Designing a minibinder for an SRPBCC domain protein

A phenylalanine on a loop of the target is the landmark of this site. Around it lie other oily loop residues, a short hydrophobic strand and a helical surface rich in aromatic rings, with arginines at one end. The target is a ligand-binding SRPBCC domain-containing protein from the Terrabacteria group, possibly just one domain of it, and the binder is a helical miniprotein of 89 residues. All structures and outcomes here come from a prediction model, and real binding may differ.

Target sequence: MMTVRRSSVFPASADEIFRRLQRLDTLQYIAAPLATFSPTGETPPDGELRWEAGKTFAFRLRLFGVIPLGDHVIRVLEFGDRPYAIFTRESNPSVPTWNHRIELSALDADRTRYTDDVEIGAGWKTPLIWLWAWFFYGHRQRKWIRILTRER

Starting binder: MSKKEIDELLERAVRAIMRLFKALGVFSEEVEEMIRHAAEALREFFEDDDDDDDDPDYYALMIVFFAAIVAFQLIEYYRKRREDDDEEE

In silico complex, binder last:
Amino acid sequence: MMTVRRSSVFPASADEIFRRLQRLDTLQYIAAPLATFSPTGETPPDGELRWEAGKTFAFRLRLFGVIPLGDHVIRVLEFGDRPYAIFTRESNPSVPTWNHRIELSALDADRTRYTDDVEIGAGWKTPLIWLWAWFFYGHRQRKWIRILTRER
Amino acid sequence: MSKKEIDELLERAVRAIMRLFKALGVFSEEVEEMIRHAAEALREFFEDDDDDDDDPDYYALMIVFFAAIVAFQLIEYYRKRREDDDEEE
Repeated sequence: MMTVRRSSVFPASADEIFRRLQRLDTLQYIAAPLATFSPTGETPPDGELRWEAGKTFAFRLRLFGVIPLGDHVIRVLEFGDRPYAIFTRESNPSVPTWNHRIELSALDADRTRYTDDVEIGAGWKTPLIWLWAWFFYGHRQRKWIRILTRER
Repeated sequence: MSKKEIDELLERAVRAIMRLFKALGVFSEEVEEMIRHAAEALREFFEDDDDDDDDPDYYALMIVFFAAIVAFQLIEYYRKRREDDDEEE
């Protein structure tokens, strides 16, 4: 098992980031174009995913928007804001173990240190997937900064 | 490294992948479309990451790495698809 840990300072409050984590369109935007996904079941009519501890979600995942990777399953173990605790166990046919923690640490009212901490297990493929994830989460955080800057 | 140089490396990677698929006997119009689509996604990714820090080895390594991932995943996708067709679902 290998861990990717990437951090950035976002120009937004932790509460705003936490609220945006519930938006399907936000999560799709920050992953594109490296990864695209859509719900396999009912699409939330208001665009709110309603992440909640104990729930499981499934998404049809494509690499670079074109290469199908199958269903990406997300089991939510923690999703709360007093204190901030966001942890999921995820998997898909290509990657059996993808344990993702998001850490939010307020620096002040308008800035937050955002961390993606991902534990990856895929047997012999683990180092390759780790390196891709390093680039992916860097990209994802830059996209976050872009949307947070553009809309405020 | 300039945007022109990045575009040239990306085009070389696309052509290398297409030559590989032709040599393997699995080239098709669908394969070409998927390769081109992935290249456009990579171009967008590099535009977001373009700091022009005069580190051309960094961009070259990233292009080679992502090209290898695209080739590997496309080969895997079409191998799985071929197995499914042979089994008649």

That phenylalanine is the target's Phe64, and the binder meets it and its surroundings with its second and third helices. Each variant is built on the parent sequence, meaning the best design so far, and compared with it.

With leucine in place of Gln73 and alanine in place of Leu74, predicted binding comes out far weaker than for the parent sequence. In the parent's third helix, Gln73 lies against the target's Leu63 and Ile67, and Leu74 also leans on Ile67. The model cannot place the variant reliably. Alanine may be too short to reach the strand, or the polar tip of glutamine may be missed, but the edits cannot be judged separately.

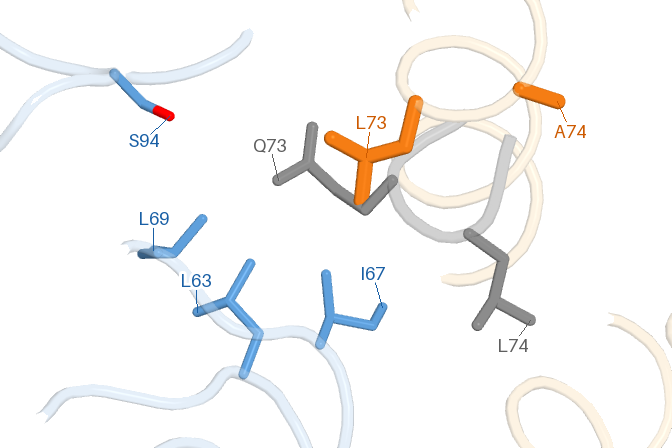
Leucine in place of Gln73 and alanine in place of Leu74 near the target's Leu63, Ile67, Leu69 and Ser94, with old side chains gray, new ones orange and target residues blue. Dashes in these pictures mark polar contacts in a single prediction; some don't hold up in repeat predictions, and the text doesn't count them.

Per the model, glutamine in place of Ala38 together with methionine in place of Phe66 probably lowers affinity a great deal. Ala38, on the second helix, sits against the target's Phe64, while Phe66, on the third, meets the target's Trp132 and Phe135. No trustworthy complex emerges. Either a longer polar side chain beside the loop or the loss of a flat ring among aromatics could be responsible.

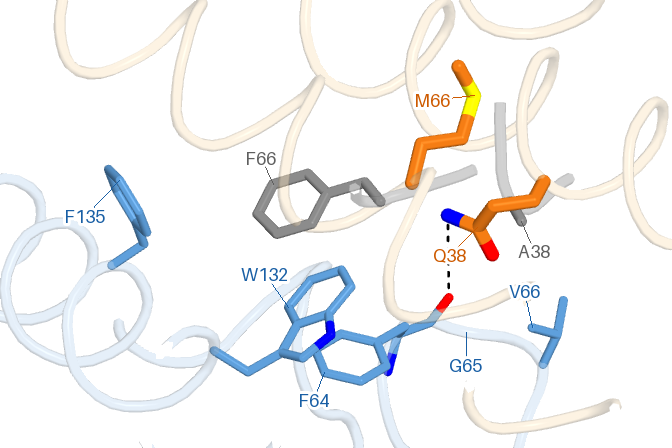
Glutamine in place of Ala38 and methionine in place of Phe66, with the target's Phe64, Val66, Trp132 and Phe135.

Here's what phenylalanine in place of Met34 and isoleucine in place of Phe45 do to this binder: they sharply lower its predicted affinity. Both are on the second helix, where Met34 touches the target's Val66 and Phe45 touches its Leu34 and His139. The variant's position on the target is uncertain. Both edits stay hydrophobic, so shape seems the likelier problem, though at which position is unclear.

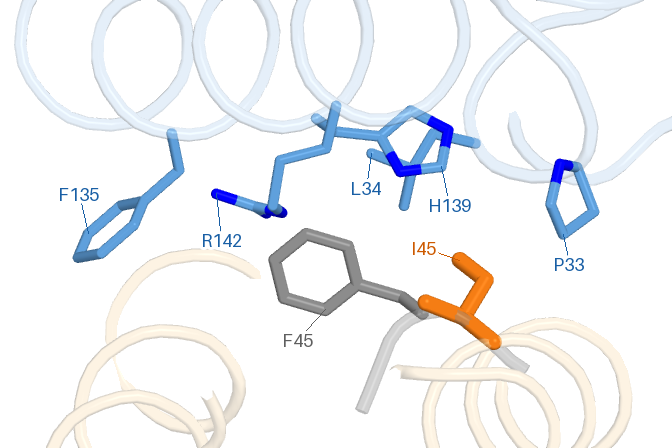
Isoleucine in place of Phe45, beside the target's Pro33, Leu34, Phe135 and His139.

With tyrosine in place of Leu74, modelled binding is much weaker than for the parent sequence. Leucine offers a compact, oily partner to the target's Ile67, and with tyrosine the model finds no convincing arrangement. A long, rigid ring ending in a hydroxyl may fit poorly against this strand.

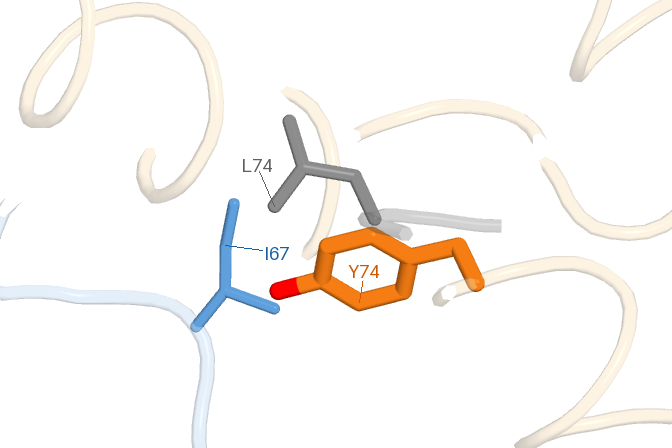
Tyrosine in place of Leu74, next to the target's Ile67.

The model suggests that threonine in place of Leu74, paired with methionine in place of Tyr77, probably costs a lot of affinity. Besides altering the partner of the target's Ile67, this removes the ring resting on its Pro68, a favorable pairing in many proteins. The docking again becomes unreliable. Smaller, larger and more polar replacements for Leu74 have all accompanied large losses, which hints that leucine fits well, although only tyrosine was tried alone.

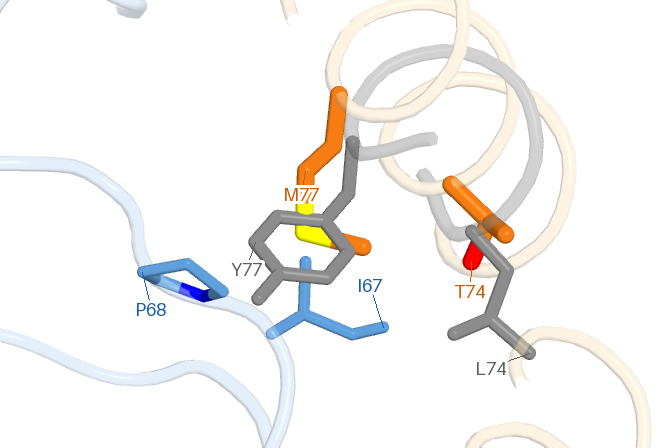
Methionine in place of Tyr77 and threonine in place of Leu74, by the target's Ile67 and Pro68.

Putting tryptophan in place of Val70 greatly lowers the binder's expected affinity. Valine, on the third helix, nestles against the target's Phe64, whereas the variant has no well-defined placement. The bulky indole ring plausibly needs more room than the loop allows.

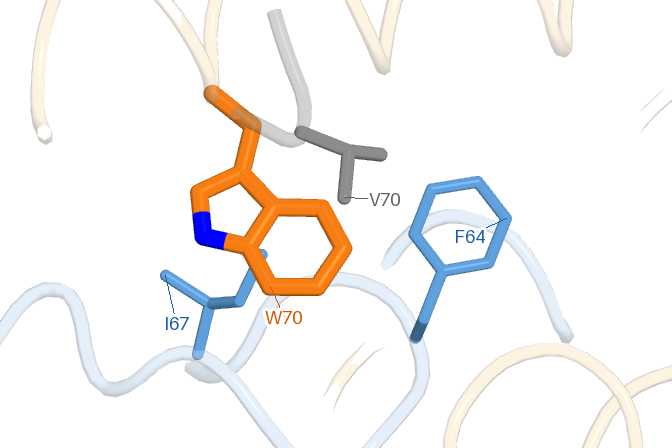
Tryptophan in place of Val70, near the target's Phe64 and Ile67.

With valine in place of Ala41 and asparagine in place of Asp48, computed binding comes out weaker than for the parent sequence. On the second helix, Ala41 fits against the target's Pro33 and Phe64, and Asp48 forms a salt bridge with its Arg146. The model is unsure where this variant sits. Valine may crowd the loops, and neutral asparagine cannot make a salt bridge, so either could contribute. The starting binder remains the parent.

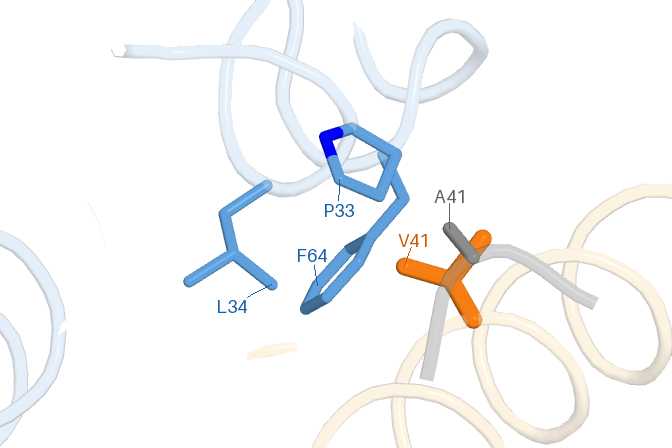
Valine in place of Ala41, among the target's Pro33, Leu34 and Phe64.

Per the model, leucine in place of Asp50 probably boosts affinity. Neither residue makes steady contact with the target from this spot on the second helix, but the binder's neighboring Asp49 now touches the target's His139 and hydrogen bonds to it. The effect looks indirect. Leucine favors helices more than aspartate does and removes a charge from a long acidic run, which may steady the helix end. This variant becomes the parent sequence.

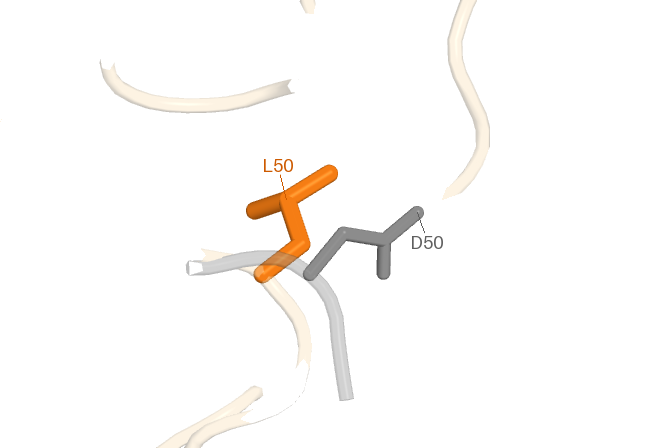
Leucine in place of Asp50, with no target residue near enough to be drawn.

Here's what tryptophan in place of Phe65 does: it leaves predicted affinity about unchanged. From the third helix, phenylalanine reaches the target's Leu128, Leu131, Trp132 and Phe135, and tryptophan keeps all but Phe135. Next door, the binder's Phe66 trades the target's Trp132 and Phe135 for Phe64. The larger ring seems to be accommodated without net benefit, and the edit is not kept.

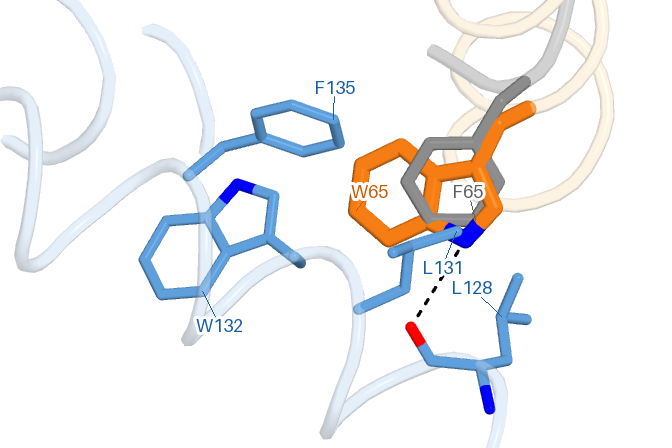
Tryptophan in place of Phe65, facing the target's Leu128, Leu131, Trp132 and Phe135.

With threonine in place of Ile69, binding is predicted to be far weaker than for the parent sequence. This third-helix isoleucine only grazes the target's Leu63 and Phe64, whereas threonine presses on Phe64 and hydrogen bonds to Trp132. However, the binder shifts. Its Ala41 leaves the target's Pro33 and Phe64, its Phe45 slides from the target's Leu34 to Pro33, and its Tyr58 picks up the target's Phe135 and Arg142. A new hydrogen bond apparently does not repay the disturbed fit in these oily surroundings.

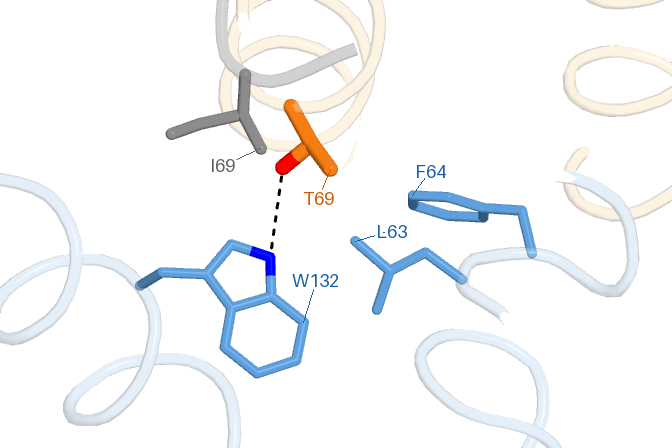
Threonine in place of Ile69, with the target's Leu63, Phe64 and Trp132.

According to the model, glutamate in place of Met34 plus leucine in place of Ala38 probably lowers affinity steeply. The parent's residues contact the target's Val66 and Phe64 respectively, and the variant yields no dependable complex. One edit brings a charge to a hydrophobic strand and the other adds bulk beside the loop, so this variant alone cannot assign the loss.

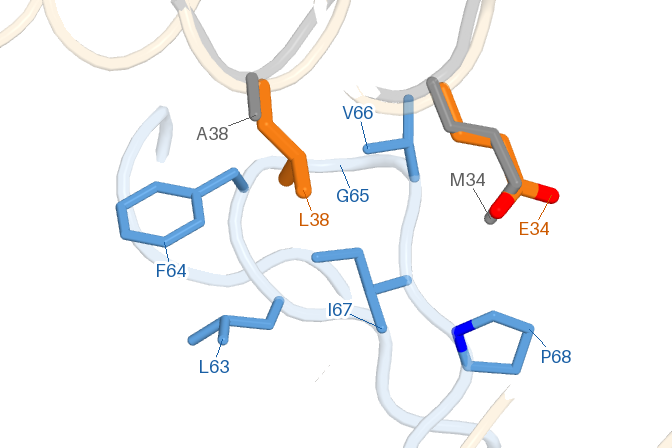
Leucine in place of Ala38 and glutamate in place of Met34, laid onto the earlier design's pose near the target's Leu63, Phe64, Val66 and Ile67.

Arginine in place of Gln73 brings a large drop in this binder's computed affinity. Glutamine lies along the target's Leu63 and Ile67, while the arginine variant cannot be docked with any certainty. A longer, charged side chain may be hard to bury there. Leucine also featured in a large loss, so glutamine's mix of moderate size and neutral polarity may matter.

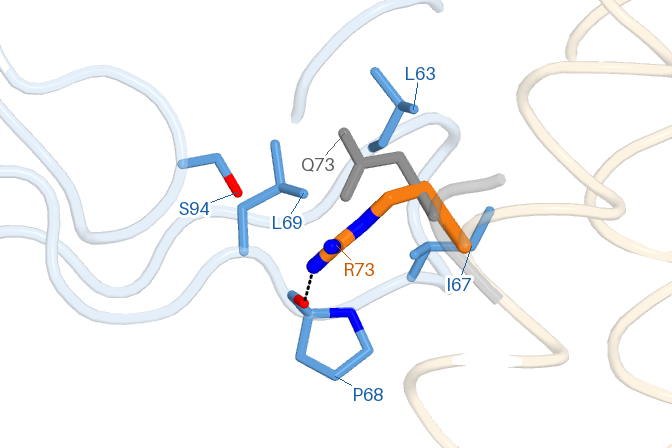
Arginine in place of Gln73, near the target's Leu63, Ile67, Leu69 and Ser94.

With only leucine in place of Ala38, modelled binding comes out much weaker than for the parent sequence. Alanine's close approach to the target's Phe64 gives way to an uncertain complex. Leucine is therefore enough for a large loss without glutamate at binder position 34. Taken with the earlier glutamine variant, this suggests there is room for little more than a methyl group.

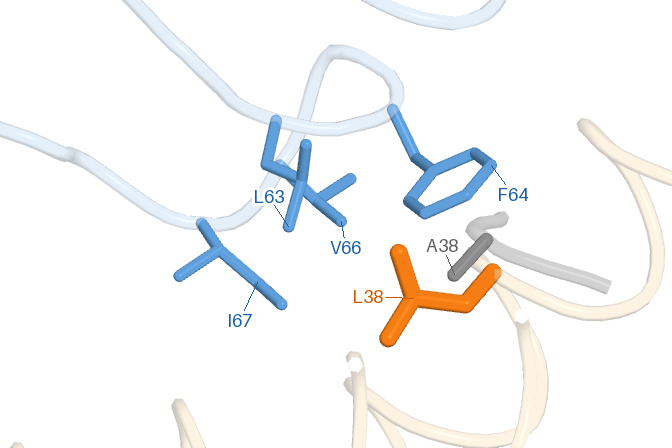
Leucine in place of Ala38, beside the target's Leu63, Phe64, Val66 and Ile67.

Per the model, glutamine in place of Glu44 with valine in place of Phe45 probably raises affinity. Gln44 only brushes the target's Pro33, which glutamate rested on. Val45 keeps the target's Leu34 and His139 and adds Pro33 and Phe135. Nearby, the binder's Leu42 moves from the target's Phe64 to Phe135, and its Phe46 reaches Phe135 too. The binder's Phe66 gains the target's Phe64 and loses Trp132, and its Asp49 no longer rests against His139.

A smaller side chain may let the second helix settle closer, but neither edit is tested alone. The similar isoleucine accompanied a large loss earlier, perhaps because of its partner edit at binder position 34. Gln44 and Val45 both join the parent sequence.

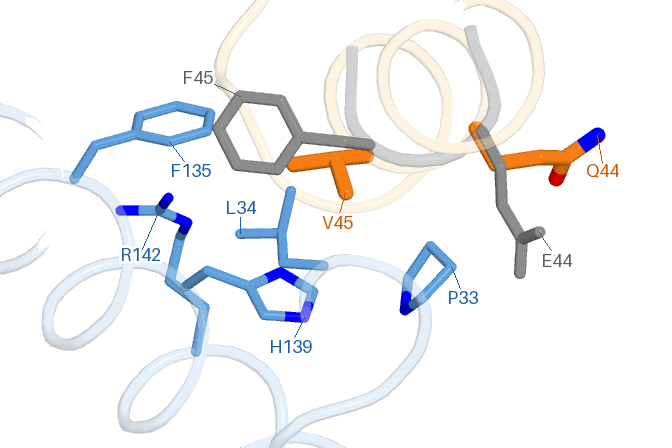
Valine in place of Phe45 and glutamine in place of Glu44, with the target's Pro33, Leu34, Phe135 and His139.

Here's what leucine in place of Phe65 does to this binder: it raises predicted affinity. Leucine keeps the target's Leu131 and Trp132 and gives up Leu128, while the binder's Ile69 gains contact with the target's Leu63. Since tryptophan made little difference here, the position seems to accept a range of hydrophobic sizes, with leucine perhaps letting its neighbors fit better. The edit is kept.

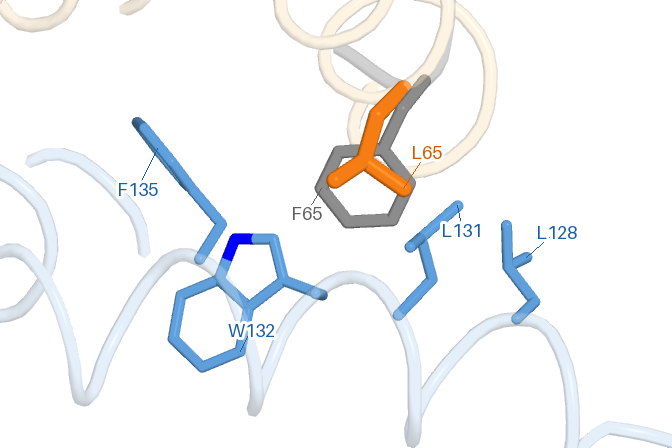
Leucine in place of Phe65, facing the target's Leu128, Leu131, Trp132 and Phe135.

The best design overall thus carries Gln44, Val45, Leu50 and Leu65. It is predicted to bind far better than the starting binder, and the model is confident of its interface.

Final binder: MSKKEIDELLERAVRAIMRLFKALGVFSEEVEEMIRHAAEALRQVFEDDLDDDDDPDYYALMIVLFAAIVAFQLIEYYRKRREDDDEEE

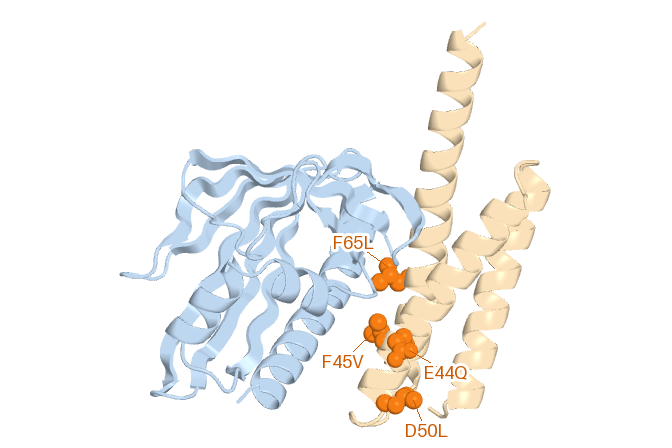
The whole final complex, with the target pale blue, the binder pale orange and side chains that differ from the start shown as orange spheres.

For this target, the predictions favor a close, mostly hydrophobic fit. The target's Phe64 is cradled by the binder's small Ala38, Ala41 and Val70, together with Phe66. The target's strand is covered by binder residues Met34, His37, Leu74 and Tyr77, along with Gln73, whose neutral amide hydrogen bonds to the target's Ser94 in the final model.

The target's helical surface takes oily side chains, with the binder's Leu42, Phe46, Tyr58 and Met62 around its Phe135, Leu65 and Ile69 against its Trp132, and Phe72 on its Trp124. Compact Val45 suits the target's Pro33 and Leu34, at least alongside Gln44. At the edge, the binder's acidic Asp49 pairs with the target's Arg142 and Arg146, while leucine is preferred to aspartate at binder position 50, just outside the interface.

The predictions argue against bulk at binder positions 38 and 70, threonine at 69, arginine at 73 and tyrosine at 74. They favor side chains that fit the available space over ones that simply offer more surface or an extra hydrogen bond.